Mutating a minibinder against a Flavobacterium DUF4844 domain-containing protein

Target sequence: MSKKEDLIIKLLELKSGCKFERNESLFYSGISDNALKMHLNKLLNNSIDDFIFKIKNGADKIEFQKLIEKGVNQFNSFNLDTEERERICLYYEEIMDIIKLESSDGILNKWMYGFDF

Starting binder sequence: VDDDETDEEIEESIEASLEWIEKKLEKLEKEKDDPIARRKYEVLRYYYDLLKEYLGLVRAGQPRDAFLEVKYKRFKRLYLEQLEKERKEEEEQ

Modelled complex:
Amino acid sequence: MSKKEDLIIKLLELKSGCKFERNESLFYSGISDNALKMHLNKLLNNSIDDFIFKIKNGADKIEFQKLIEKGVNQFNSFNLDTEERERICLYYEEIMDIIKLESSDGILNKWMYGFDF
Amino acid sequence: VDDDETDEEIEESIEASLEWIEKKLEKLEKEKDDPIARRKYEVLRYYYDLLKEYLGLVRAGQPRDAFLEVKYKRFKRLYLEQLEKERKEEEEQ
């Protein structure tokens, strides 16, 4: 049983979930526009597939961080509010936790707020 | 991102965070003509106030408010990533 296989299983579980739904434990309202919800789900799932591909091919920390940047930039055209941007960051943090990546090198913070602190 | 922190661990984490925020706010106050600095100030002030409220609950032995705990965890991730980035930049100097 490979450690890579364990990570891929967890990413596939995240991919299969209904995302951007109301989550009371996170105080997240969910997306009411079904077309938008479906589009954001598809974009996130495509990003998860990119992570799966990189795991199979042996990526390093920097390559994963570039995937995070590519991933969050997919959402720029939707004019999302702060709540949606925060939720997206939480999904990428969940991916980071699955793949054991300790830091996005500030990419998530910069994308979320538009600046470094 | 583990939910198993003790009250003492949370208290220490918040105290470090508040100290770090205070230093940033002092610097940003001197840059009030910069729109980005004003935006940074607003975000850091938001978290500062929330963290102070949560610290008060923790020190008083009160139940952990669910909303404040979510915001604390969100800021903790932001803070730890920023500290690591600052540490790397110092090493490259």

Every structure and binding outcome here comes from a computational prediction, and none has been measured.

Problem: Binder A66, in helix 3, rests against target F27. In the model, does A66P tighten or loosen the complex?

Solution: Neither, so the starting binder remains the working design. Proline keeps the F27 contact, suggesting that either small nonpolar side chain serves here.

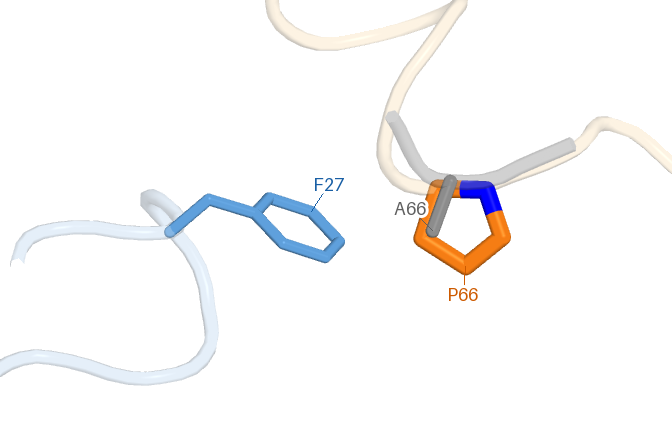
A66P beside target F27, with the old side chain gray, the new one orange and target residues blue. The close-ups each come from a single predicted structure, whose polar contacts are dashed; the text counts only contacts that most of the models share.

Problem: Binder R74, in helix 3, forms salt bridges with target E86 and E93. Is predicted binding tighter or looser after R74K?

Solution: Neither, really, and R74 stays. Lysine bridges only to E86, so one charge pair may be enough at this acidic patch.

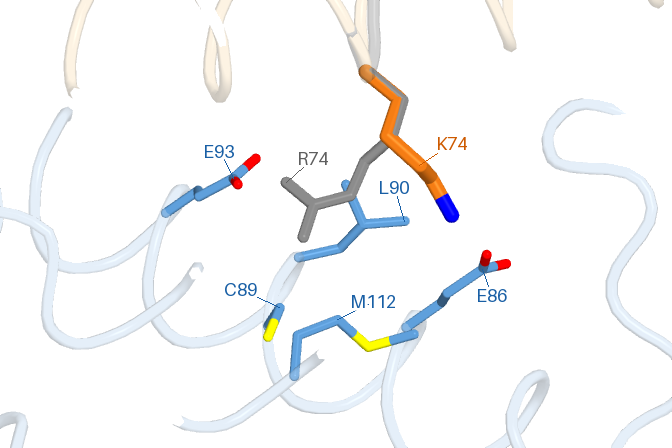
R74K with target E86, L90 and E93.

Problem: Binder K40, in helix 2, lies against target F115 and hydrogen-bonds to the backbone of target D116. How does K40L stack up against the working design on predicted binding?

Solution: Far behind it. The model finds no reliable placement for this variant, so its contacts cannot be read. Leucine cannot make lysine's side-chain hydrogen bond, which may be an important anchor.

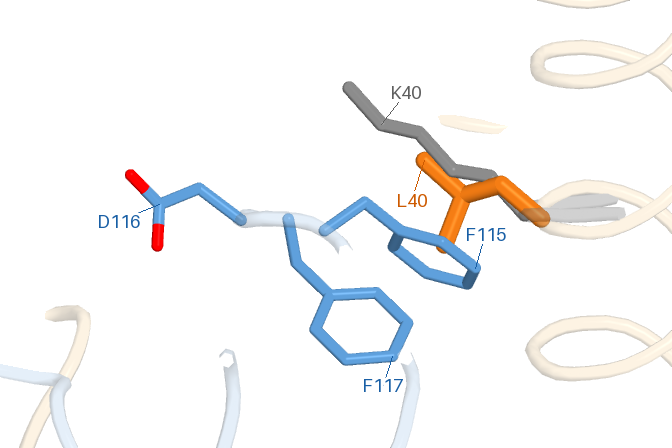
K40L, overlaid on the earlier design's pose, with target F115, D116 and F117.

Problem: In binder helix 3, R77 touches target E93 and pairs with D97, while L78 meets target N109, Y113 and F117. What is the predicted binding outcome of R77K with L78V?

Solution: A reduction. K77 keeps E93 but loses the D97 salt bridge, and V78 no longer reaches Y113. Both shorter side chains give something up, and either could be responsible.

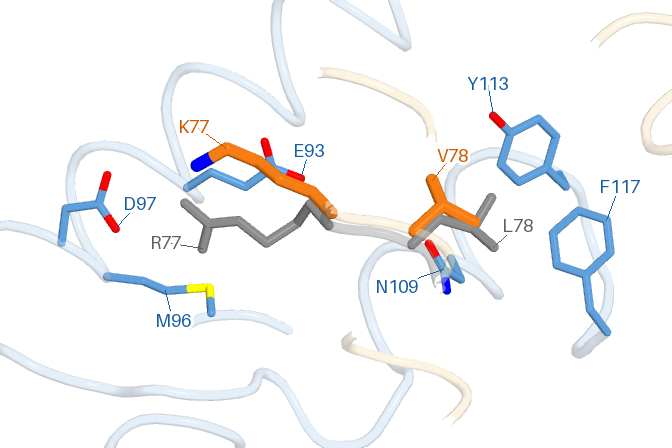
R77K and L78V with target E93, D97, N109, Y113 and F117.

Problem: Binder E81, in helix 3, sits against a target loop, hydrogen-bonding to the S104 side chain and the backbone of S104 and G106. Would you expect E81V to destabilise the complex?

Solution: Yes, the complex is likely destabilised. Valine touches only target D105. Binder R77 gains a salt bridge to target E93, but that apparently cannot replace the hydrogen bonds to the loop.

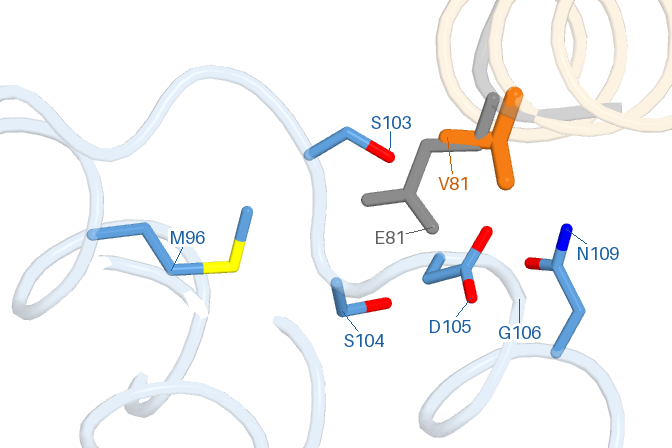
E81V with target S103, S104, D105 and G106.

Problem: Leucine is closer in size to binder E81, which nestles against target S103 and S104. In the model, does E81L tighten or loosen the complex?

Solution: It loosens it greatly, leaving no trustworthy pose to inspect. Like valine, leucine offers the loop no hydrogen-bond acceptor, though that does not explain why it fares even worse.

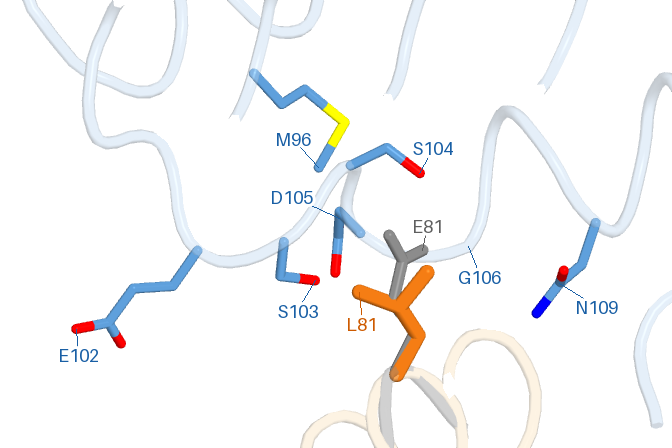
E81L, overlaid on the earlier design's pose, with target S103 through G106.

Problem: Binder V43, in helix 2, sits against target Y113 and F117, and binder K88, in helix 3, grazes target D105. Is predicted binding tighter or looser after V43W with K88S?

Solution: Looser. Tryptophan keeps both aromatic partners and adds target T82, while serine makes no lasting contact. The large ring may fit awkwardly, or the positive charge near D105 may be missed; the pair cannot separate these explanations.

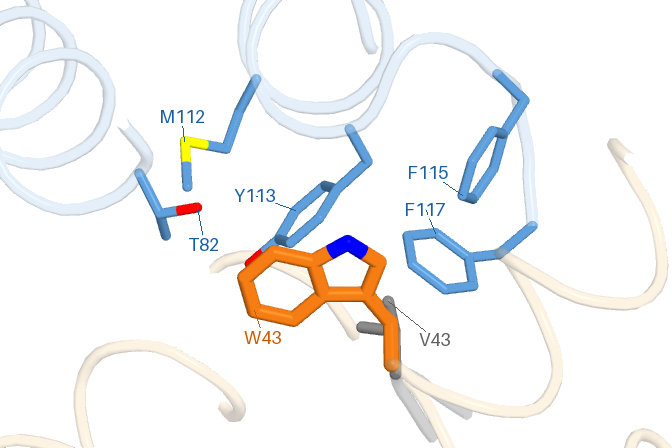
V43W with target T82, Y113, F115 and F117.

Problem: Binder L80, in helix 3, has no consistent contact with the target. How does L80K stack up against the working design on predicted binding?

Solution: Ahead of it, and this variant becomes the working design. Lysine makes no lasting contact either, but the interface shifts. Binder V70 trades target F27 for L26 and L90, and binder R74 also reaches L90. Binder A66 leaves F27, and binder L78 loses its backbone hydrogen bond to target N109. The benefit seems indirect, perhaps because lysine suits an exposed position better.

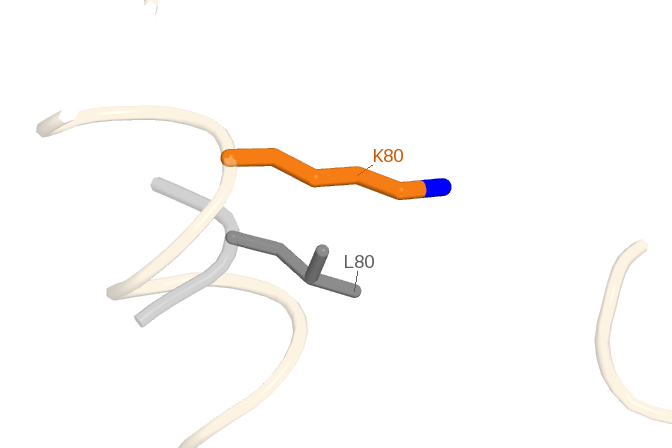
L80K, with no target residue near enough to draw.

Problem: Binder V1, in the loop that begins the chain, only brushes target K100. What is the predicted binding outcome of V1Y?

Solution: A reduction. Tyrosine finds no stable partner, and the contact shifts just described reverse. Nothing at the mutated position clearly explains the loss.

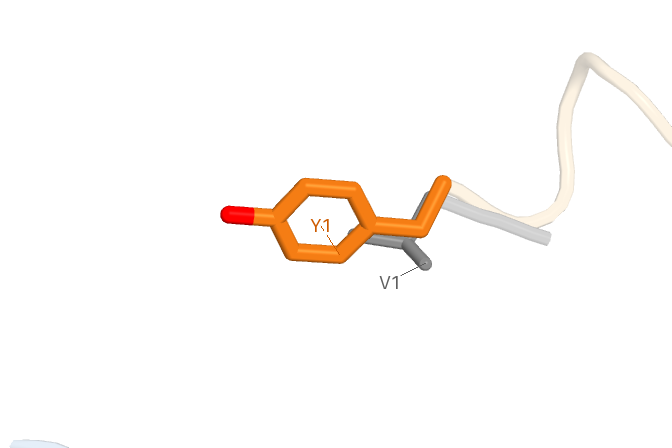
V1Y, with the old binder overlaid on the new pose and no target residue near enough to draw.

Problem: In the working design, binder E81 hydrogen-bonds to target S103 and the backbone of S104 and G106. Would you expect E81N to destabilise the complex?

Solution: Yes, it is likely destabilised a great deal. Asparagine keeps the bonds to S103 and S104 but misses G106. Binder R74 and R77 also lose hydrogen bonds to target N109 and E102, while binder Q82 gains one to target F117. Polarity alone seems insufficient, since this side chain lacks glutamate's charge and reach.

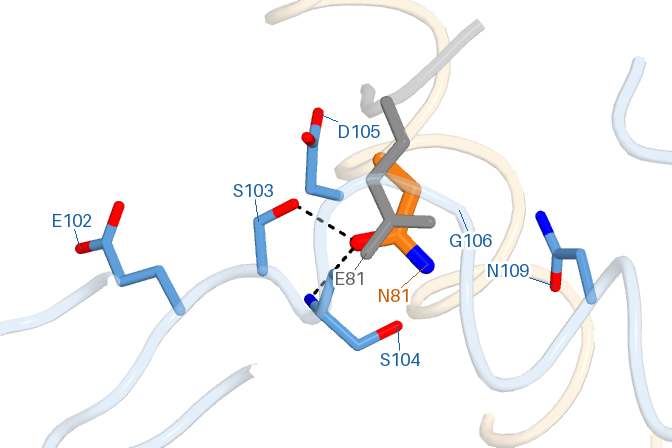
E81N with target S103, S104, G106 and N109.

Problem: Binder A66 now makes only glancing contact with target S25. In the model, does A66S tighten or loosen the complex?

Solution: It loosens it. Serine touches target F27, and binder V70 leaves target L26 and L90, although binder L78 and E81 gain contacts. Since proline was tolerated earlier, a polar hydroxyl may be the drawback beside this aromatic ring.

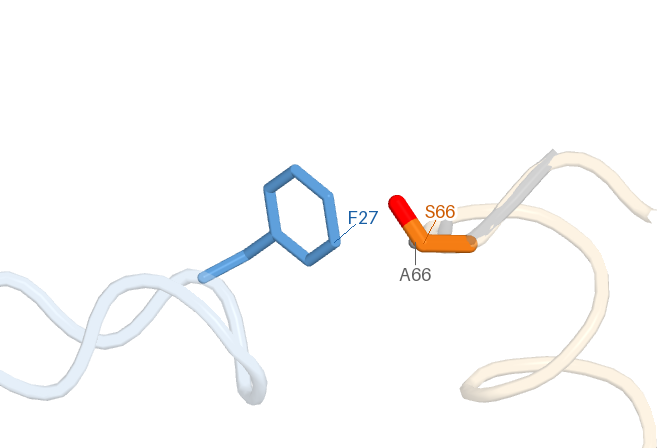
A66S near target F27, with the old binder overlaid on the new pose.

Problem: Binder V43 nestles against the rings of target Y113 and F117. Is predicted binding tighter or looser after V43L?

Solution: Much looser. Leucine touches the same residues, while binder V70 moves from target L26 and L90 back to F27. These contacts do not explain so large a drop. Leucine branches farther from the backbone than valine, a shape that may fit this site poorly.

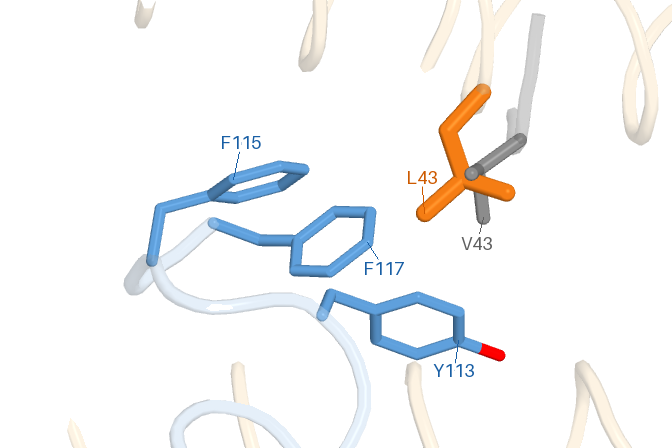
V43L with target Y113, F115 and F117.

Problem: Binder L44, in helix 2, touches target F117. Binder R77 lies along target E93 and M96, pairs with D97 and hydrogen-bonds to the E102 backbone. How does L44H with R77M stack up against the working design on predicted binding?

Solution: Far behind it. Histidine keeps F117 and adds a hydrogen bond to its backbone, but methionine retains only E93. New binder contacts around target F115 and F117 do not rescue the variant. The cost could come from a polar ring in a hydrophobic spot, from position 77 losing partners without replacement, or both.

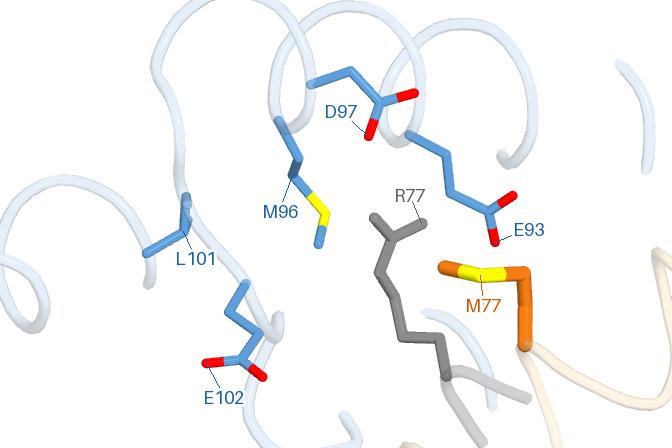
R77M with target E93, M96, D97 and E102.

Problem: Binder R77 combines polar links to target D97 and E102 with packing against E93 and M96. What is the predicted binding outcome of R77F?

Solution: An improvement, and R77F joins L80K in the working design. Phenylalanine gives up the polar links, keeps E93 and M96, and reaches target L108. Its rigid ring probably covers this hydrophobic patch well enough to outweigh the lost salt bridge; neither lysine nor methionine engaged M96 or L108. Binder A66 and V70 also return to target F27, so the shift seen with L80K is apparently not essential.

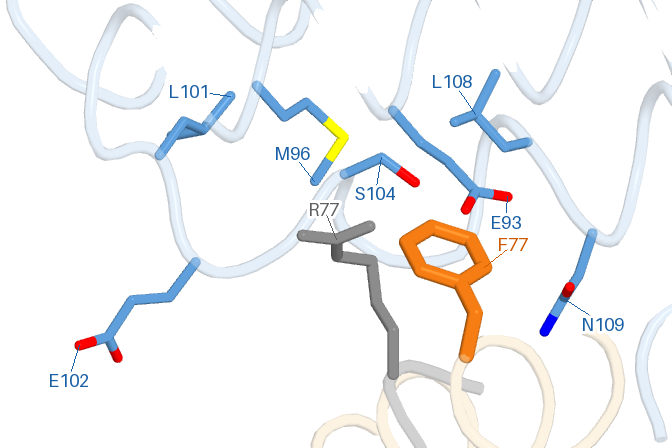
R77F with target E93, M96 and L108.

Problem: Binder V43 contacts target Y113 and F117, and binder K85, in helix 3, forms a salt bridge with target D116. Would you expect V43I with K85L to destabilise the complex?

Solution: No, the complex is likely stabilised, and both mutations enter the working design. Isoleucine keeps both partners and adds target F115, while binder K40 gains target F117. L85 exchanges the salt bridge for packing against target D105, G106 and D116. Unlike leucine or tryptophan, isoleucine preserves valine's branching next to the backbone, which may suit position 43, but neither mutation can be credited alone.

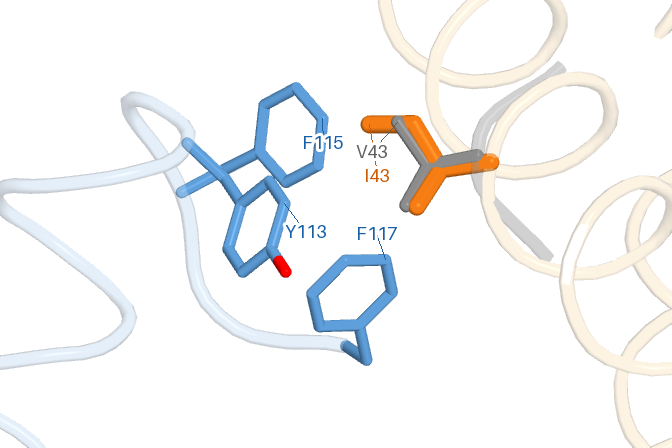
V43I with target Y113, F115 and F117.

Problem: Binder E81 hydrogen-bonds to the side chains of target S103 and S104 and the backbone of S104 and G106. In the model, does E81D tighten or loosen the complex?

Solution: It loosens it greatly. Aspartate keeps the charge and most of these bonds, losing the one to S103, and binder E84 gains a salt bridge to target K61. The contacts only partly explain the drop; a side chain one carbon shorter may hold the loop with strained geometry.

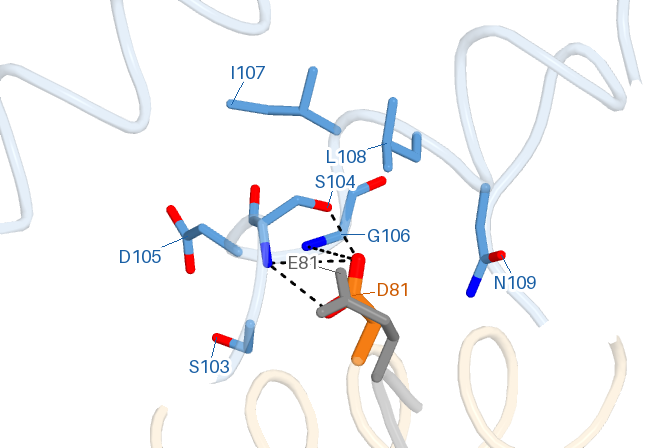
E81D with target S103, S104 and G106.

Problem: Binder L78 lies against target N109, Y113 and F117, and its backbone hydrogen-bonds to N109. Is predicted binding tighter or looser after L78N?

Solution: Much looser, so L78 stays. Asparagine retains the N109 interactions but loses both aromatic rings. Valine also missed Y113, suggesting that this site needs leucine's reach as well as its hydrophobicity.

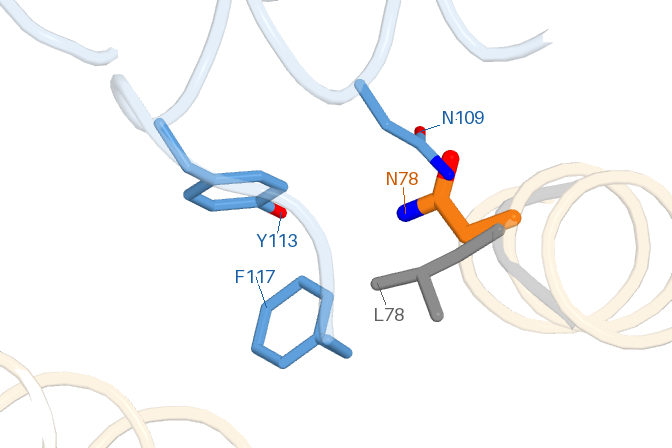
L78N with target N109, Y113 and F117.

The best design overall carries V43I, R77F, L80K and K85L, and is predicted to bind far better than the starting binder, with a confidently modelled interface.

Final binder sequence: VDDDETDEEIEESIEASLEWIEKKLEKLEKEKDDPIARRKYEILRYYYDLLKEYLGLVRAGQPRDAFLEVKYKRFKFLYKEQLELERKEEEEQ

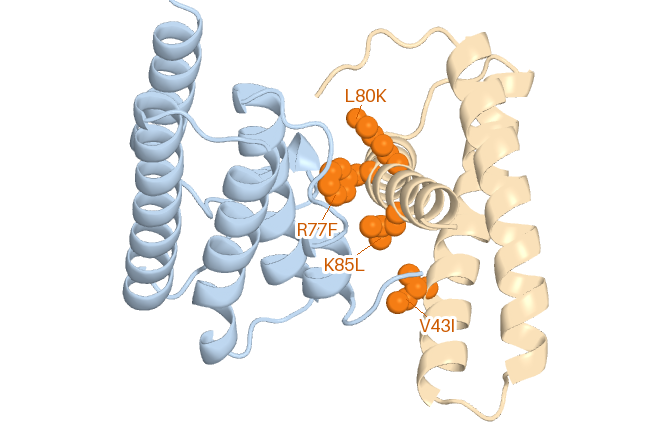
The whole final complex, with the target pale blue, the binder pale orange and side chains that differ from the start as orange spheres.

The predictions favor a binder that surrounds target Y113, F115 and F117 with well-fitted hydrophobic side chains: leucine at 78, valine or isoleucine at 43, and probably leucine at 44. They also favor K40, which bonds to the target D116 backbone, and above all E81, whose length and charge together appear to suit the target loop from S103 to G106.

Elsewhere on the binder, the model prefers phenylalanine at 77 against target M96 and L108, and lysine over leucine at 80, off the interface. Arginine or lysine serves at 74 opposite target E86, and alanine or proline at 66 near target F27. Leucine at 85 is supported only alongside I43.

The predictions argue against replacing binder E81, even with aspartate, and against leucine at 40 or 43, asparagine at 78, serine at 66 and tyrosine at 1. Tryptophan at 43 and histidine at 44 are also suspect, though each was tried only in a pair.